A methionine lies at the middle of a mostly helical site on this target, a nucleotide modification associated domain-containing protein from a viral metagenome. Aromatic and greasy side chains flank it on one side, charged ones on the other. The binder was a nanobody of 122 residues.

Target sequence: MNRVEQMKTIQSRGLELFTKKNVDYGDAFAKYGVIGVLMRIEDKIQRSLSITKNGVNLVNDEGIRDTLLDLHNYAAMALMLLDEDTNT

Starting nanobody: QVQLQESGGGLVQAGGSLRLSCAASGTILSNYPVGWYRQAPGKEREFVATIFRSGFTLYADSVKGRFTISRDNAKNTVYLQMNSLKPEDTAVYYCAVFSLEEDSYHVEVGYWGQGTQVTVSS

Residues are numbered sequentially along each chain, without an antibody numbering scheme. In the starting design, that methionine, the target's Met39, was met by the binder's Pro33, Thr50, Phe52 and Phe98. The nanobody's CDR2 loop lay against the target's Glu42, while its long CDR3 loop reached across Arg40 toward Lys21. Each candidate carried one new mutation, made on the best design so far. All structures and binding changes here came from computer prediction, and none was measured in the lab.

## Candidate 1: R53V

The binder's Arg53, in CDR2, formed a salt bridge with the target's Asp43 and a backbone hydrogen bond to Glu42. Honestly, the R53V mutant looked like a wash in the prediction. Valine gave up the salt bridge but kept the backbone bond, suggesting that the charge pair was dispensable here. The starting design stayed.

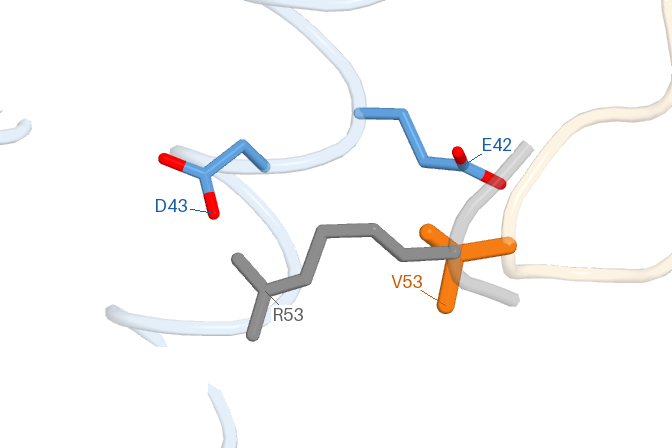
R53V beside the target's Glu42 and Asp43, with the old side chain gray, the new one orange and target residues blue. Here and below, any dashes link polar atoms that lie close in one sampled model; a bond that most other predictions lack is treated as absent in the text.

## Candidate 2: V107K

In CDR3, Val107 rested against the target's Phe29, Tyr32 and Gly36 and shared a backbone hydrogen bond with Ala28. With V107K introduced, the predicted verdict for binding was impairment. No reliable pose emerged, but a long, charged lysine probably suited this largely nonpolar niche poorly, especially near the target's Arg40.

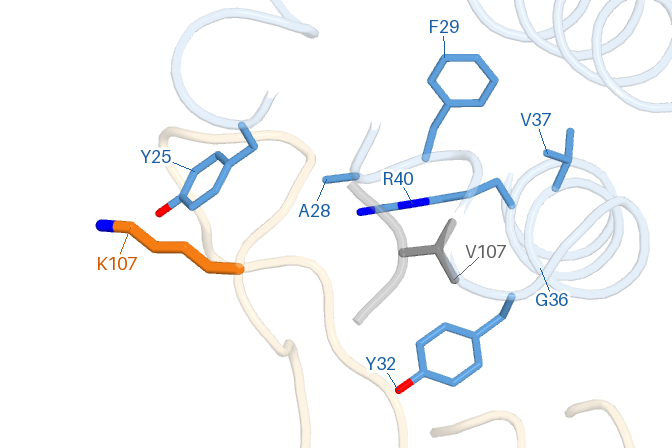
V107K laid onto the earlier design's pose, among target residues including Ala28, Phe29, Tyr32, Gly36 and Arg40.

## Candidate 3: H106W

Next door, the binder's His106 touched the target's Ala28 and hydrogen-bonded through its backbone to Arg40. When H106W was assessed, the modelled binder performed like the best design so far. Tryptophan spread over Tyr25, Ala28 and Phe29, but the bond to Arg40 disappeared and the binder's Tyr105 lost several contacts. Gains and losses may have cancelled, and histidine stayed.

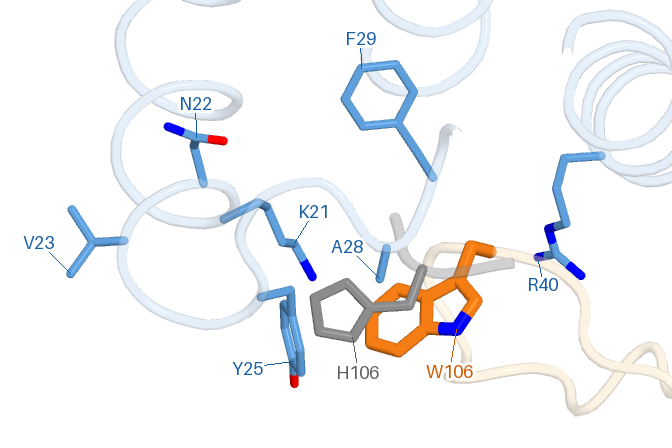
H106W with nearby target residues, including Tyr25, Ala28, Phe29 and Arg40.

## Candidate 4: S99Y

Ser99 of CDR3 only grazed the target's Arg40. Seemingly, the S99Y variant's predicted affinity was about the same as that of the best design so far. The tyrosine found no consistent partner on the target, so its extra surface probably went unused. It was not kept.

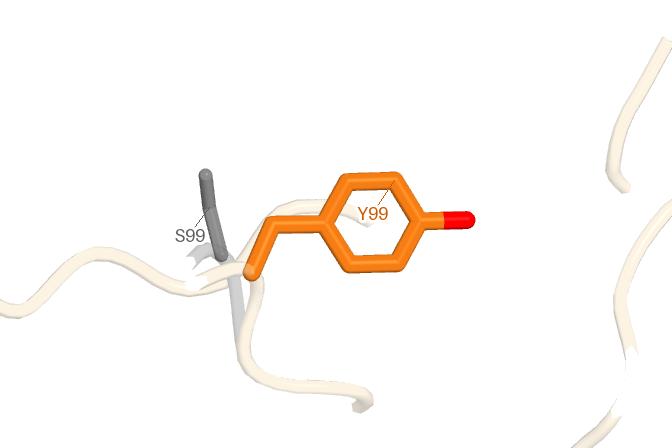
S99Y, with no target residue close enough to be drawn.

## Candidate 5: F52H

The CDR2 residue Phe52 lay across the target's Leu38, Met39 and Glu42. The F52H mutant looked like a step backward for predicted binding. Its placement was too uncertain to read contacts from, though a smaller, more polar ring would plausibly cover leucine and methionine less well.

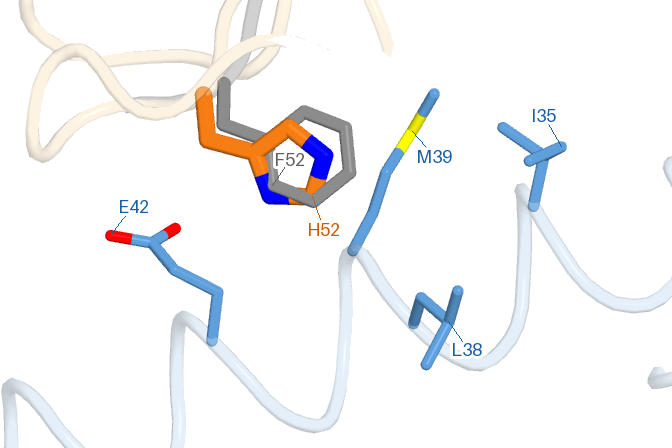
F52H beside the target's Ile35, Leu38, Met39 and Glu42.

## Candidate 6: V109L

Late in CDR3, Val109 leaned on the ring of the target's Tyr32. Introducing V109L brought a computed verdict of impaired binding, and the complex could not be modelled with confidence. Leucine is also hydrophobic, so its extra reach or different branching was the likelier problem.

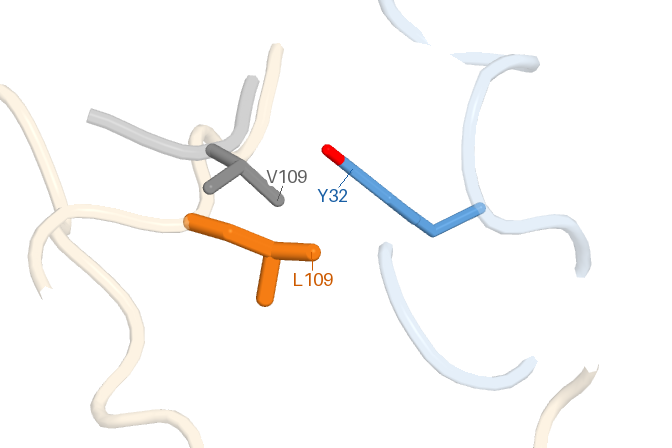
V109L next to the target's Tyr32.

## Candidate 7: E101P

Glu101, in CDR3, engaged the target only through a backbone hydrogen bond to Arg40. On assessment, the E101P binder was predicted to outperform the best design so far, and it took over that role.

Proline kept the bond, and the loop's other contacts shifted. The binder's Asp103 gained a backbone hydrogen bond to the target's Tyr25, while Ser104 settled against Tyr25 and bonded to Arg40. Tyr105 and Val107 of the binder shed some contacts. Proline restricts the backbone, so it may have steadied a loop shape that fitted the site.

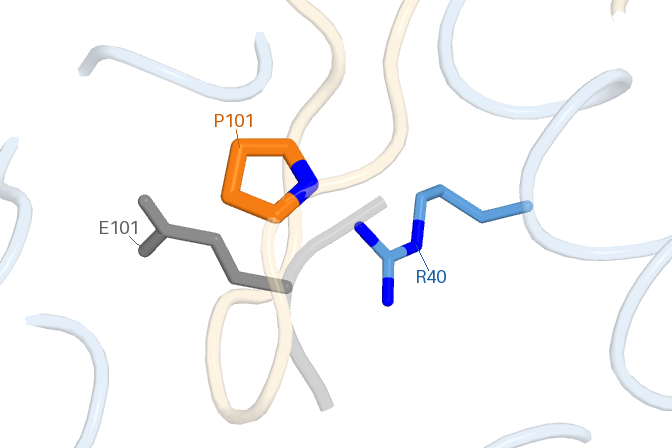
E101P next to the target's Arg40.

## Candidate 8: V109M

Now with Pro101 in place, V109M replaced the binder's valine against the target's Tyr32. The variant's predicted affinity was far lower than that of the best design so far, again without a trustworthy pose. Both leucine and methionine had fared worse than valine, hinting that this spot needed a short, compact side chain.

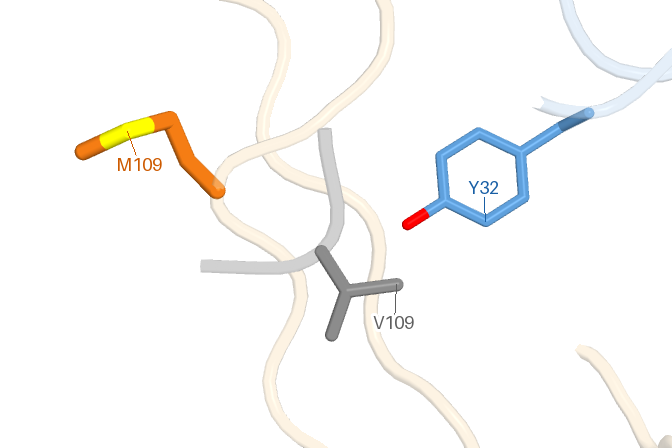
V109M next to the target's Tyr32.

## Candidate 9: Y105V

By this point, the binder's Tyr105 nestled among the target's Phe18, Lys21, Asn22, Tyr25, Phe29, Tyr74 and Met77, hydrogen-bonding to Asn22 and the backbone of Gly26. Honestly, Y105V looked like a setback in the model. Valine reached only Lys21 and Tyr25 and made neither bond. The pocket apparently called for a large ring with a polar tip.

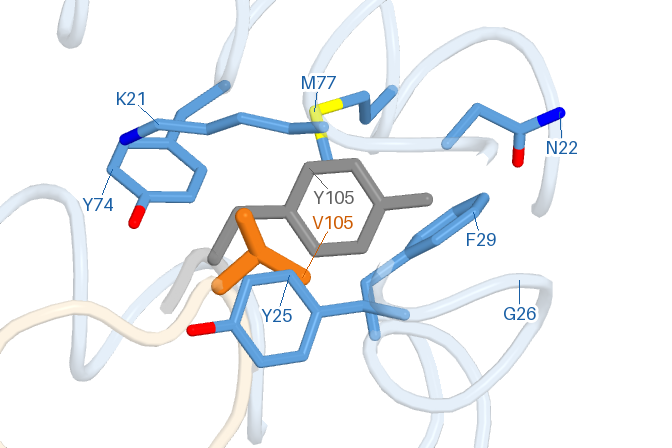
Y105V among the target's Lys21, Asn22, Tyr25, Gly26, Phe29, Tyr74 and Met77.

## Candidate 10: F98Y

Phe98, early in CDR3, contacted the target's Tyr32 and Met39. With F98Y adding a single hydroxyl, the predicted verdict was severe impairment. Tyrosine touched the same residues, and the small shifts elsewhere did not explain so large a drop. One possibility is that the hydroxyl was buried without a hydrogen-bonding partner.

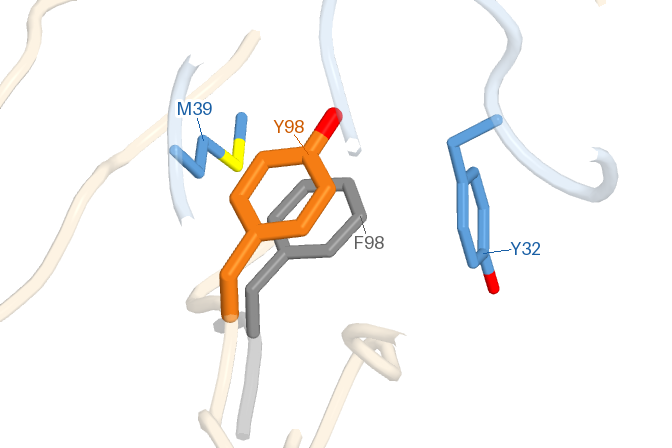
F98Y with the target's Tyr32 and Met39.

## Candidate 11: D103Y

The backbone of the binder's Asp103 hydrogen-bonded to the target's Lys21 and Tyr25. Assessed in the model, D103Y underperformed the best design so far. Tyrosine lost both bonds and merely brushed those residues, and the binder's Ser104 lost a bond to Arg40. Despite new contacts elsewhere, the bulky ring seems to have unsettled this stretch of CDR3.

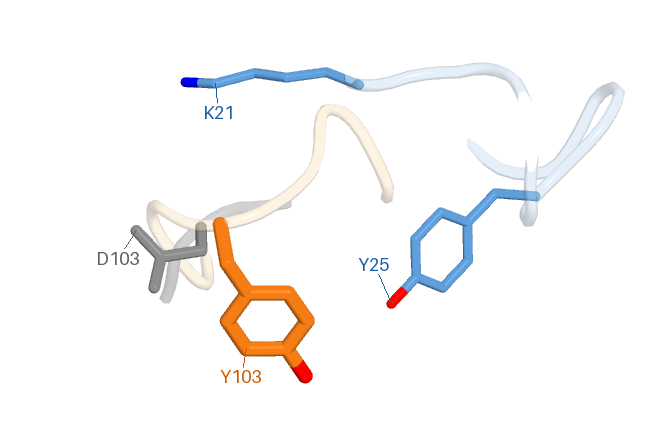
D103Y near the target's Lys21 and Tyr25.

## Candidate 12: L100F

Leu100 of CDR3 sat against the target's Arg40 and Asp43. Seemingly, L100F lowered the predicted affinity. Phenylalanine kept those contacts and added Met39, but the binder's Asp103 and Ser104 lost the contacts that had arrived with Pro101. Making room for the ring may have cost the loop its fit.

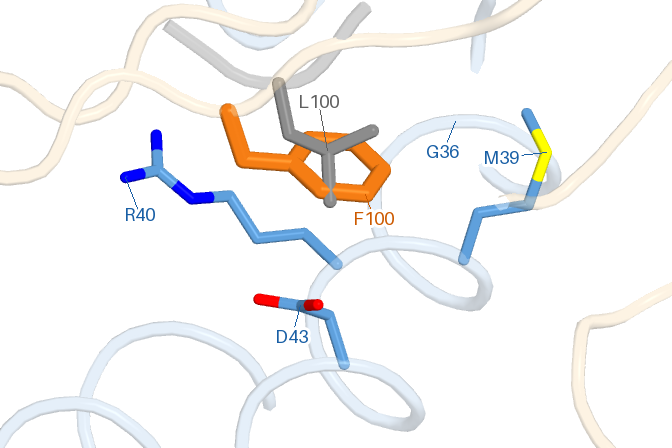
L100F among the target's Gly36, Met39, Arg40 and Asp43.

## Candidate 13: T50A

In the best design so far, Thr50 of CDR2 made only glancing contact with the target's Ile35 and Met39. The T50A mutant looked like a step backward in the prediction. Alanine just skimmed Met39, and the binder's Arg53, Asp103 and Ser104 each lost a hydrogen bond. Threonine may have been a spacer that helped seat the loops.

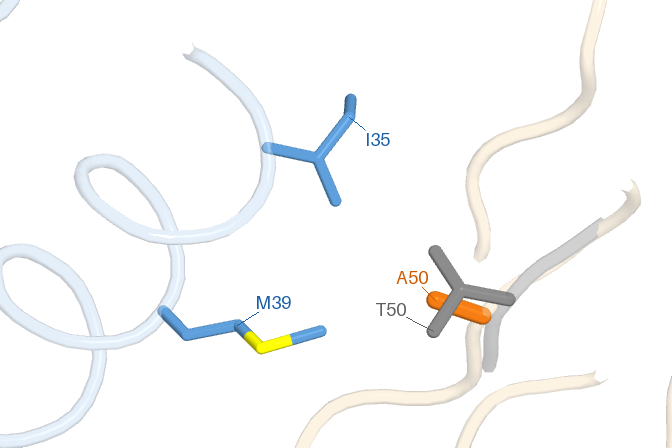
T50A near the target's Ile35 and Met39.

## Candidate 14: R53N

The binder's Arg53 still had its salt bridge to the target's Asp43 and its backbone bond to Glu42. Once R53N was introduced, the computed verdict was weaker binding. Asparagine hydrogen-bonded to Asp43 but lost both original interactions. Valine had kept the backbone bond at no clear cost, so that bond may have mattered more than the charge, although valine was tried before Pro101 arrived.

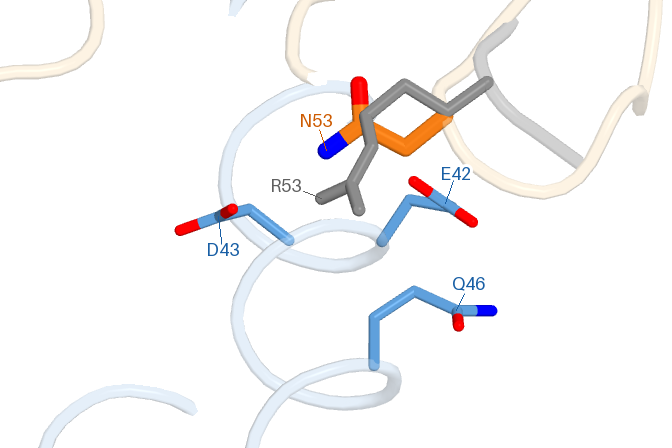
R53N beside the target's Glu42, Asp43 and Gln46.

## Candidate 15: T50K

T50K put a lysine where the binder's threonine lightly touched the target's Ile35 and Met39. The modelled binder fell far short of the best design so far and had no dependable pose. A long, charged side chain was probably hard to accommodate beside these greasy residues. Together with the alanine result, this pointed to a narrow size preference.

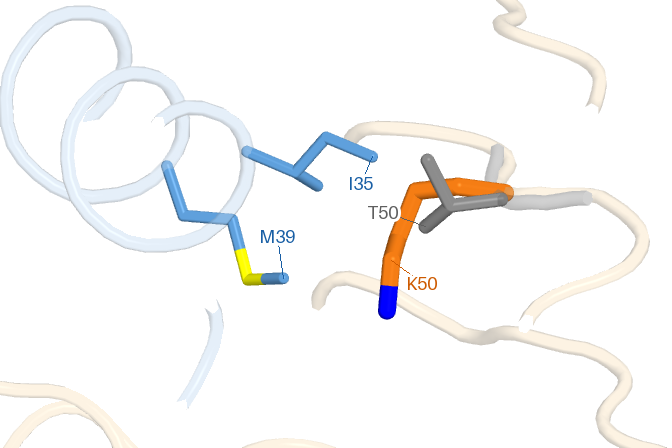
T50K near the target's Ile35 and Met39.

## Candidate 16: H106Y

The binder's His106 now covered the target's Tyr25, Ala28 and Phe29, with its backbone bonded to Arg40. The H106Y variant's predicted affinity seemed unchanged. Tyrosine reproduced all those contacts, and the earlier tryptophan result likewise suggested that various rings could serve here. Histidine remained.

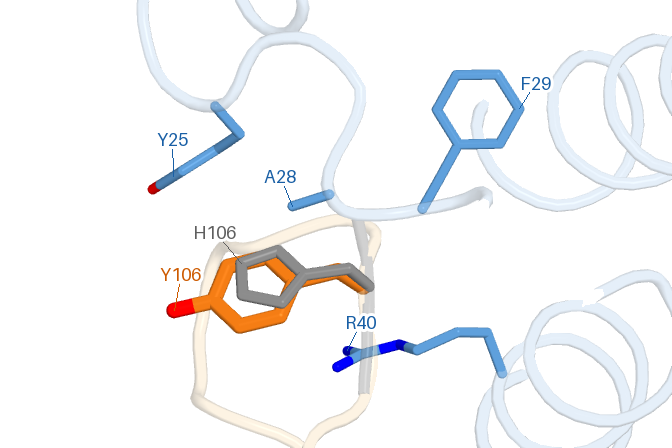
H106Y with the target's Tyr25, Ala28, Phe29 and Arg40.

## Candidate 17: P101Y

P101Y replaced the CDR3 proline, whose backbone hydrogen-bonded to the target's Arg40. Honestly, this mutant looked like a loss for predicted binding. Tyrosine kept that bond, but the binder's Asp103 lost its bond to Tyr25 and Ser104 lost one to Arg40. Glutamate, proline and tyrosine all made the same direct contact, so proline's advantage probably lay in shaping the loop.

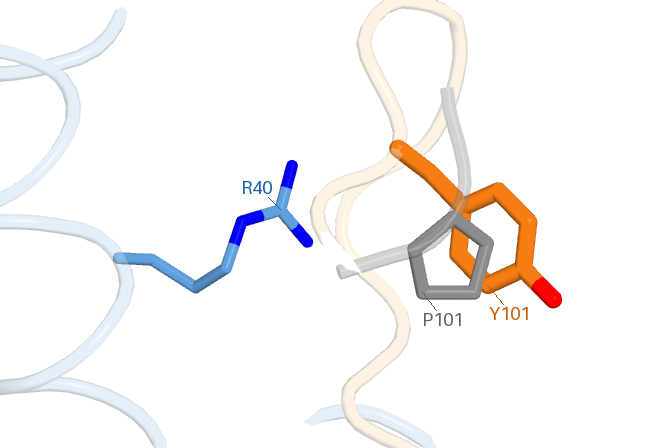
P101Y next to the target's Arg40.

## Candidate 18: S104A

Ser104 of CDR3 rested on the target's Tyr25 and hydrogen-bonded to Arg40 through both its backbone and its side chain. With S104A introduced, the predicted verdict was improvement, and the mutation was kept.

Alanine retained the Tyr25 contact and the backbone bond while giving up the hydroxyl's bond. The binder's Asp103 also lost its bond to Tyr25, and Tyr105 its contact with Tyr74, so the contacts alone did not explain the gain. Perhaps a methyl group suited the aromatic face better than a hydroxyl that had to shed water.

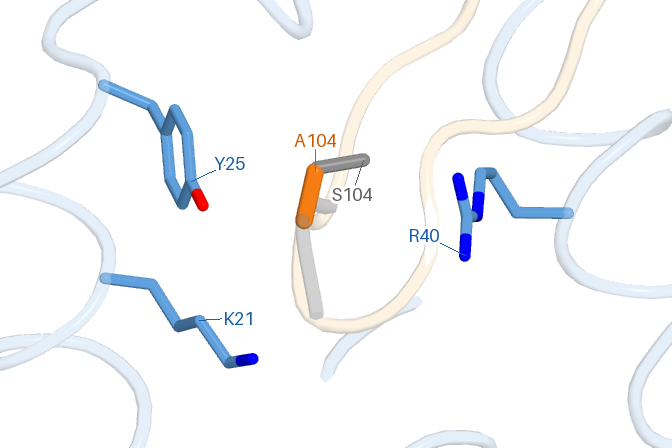
S104A with the target's Lys21, Tyr25 and Arg40.

## What this target wants

The best design overall carried E101P and S104A. It was predicted to bind far better than the starting nanobody, with moderate confidence in the modelled interface.

Final nanobody: QVQLQESGGGLVQAGGSLRLSCAASGTILSNYPVGWYRQAPGKEREFVATIFRSGFTLYADSVKGRFTISRDNAKNTVYLQMNSLKPEDTAVYYCAVFSLPEDAYHVEVGYWGQGTQVTVSS

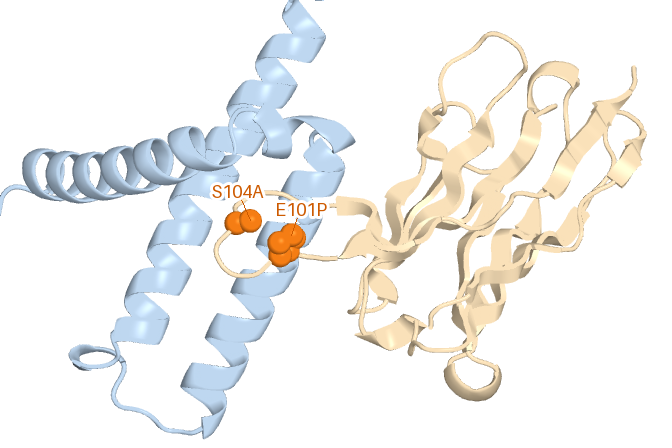
The whole final complex, with the target pale blue, the binder pale orange and the side chains that differ from the start as orange spheres.

The predictions favored closely fitted nonpolar cover for the target's Tyr32 and Met39: phenylalanine at binder positions 52 and 98, and valine at 107 and 109, with a modest threonine nearby at 50. They also favored the binder's Tyr105 in the pocket around the target's Asn22, Tyr25 and Phe29.

Around the target's Arg40, the preference was for a well-shaped CDR3 offering backbone hydrogen bonds, with leucine at 100, proline at 101, aspartate at 103 and alanine at 104. Binder position 106 accepted each ring tried, tyrosine at 99 added nothing, and at 53 the backbone bond to the target's Glu42 seemed more useful than the salt bridge.

The changes to avoid, by these predictions, were added charge or polarity at binder positions 50, 52, 98 and 107, extra bulk at 100, 103 and 109, and shrinking Thr50 or Tyr105.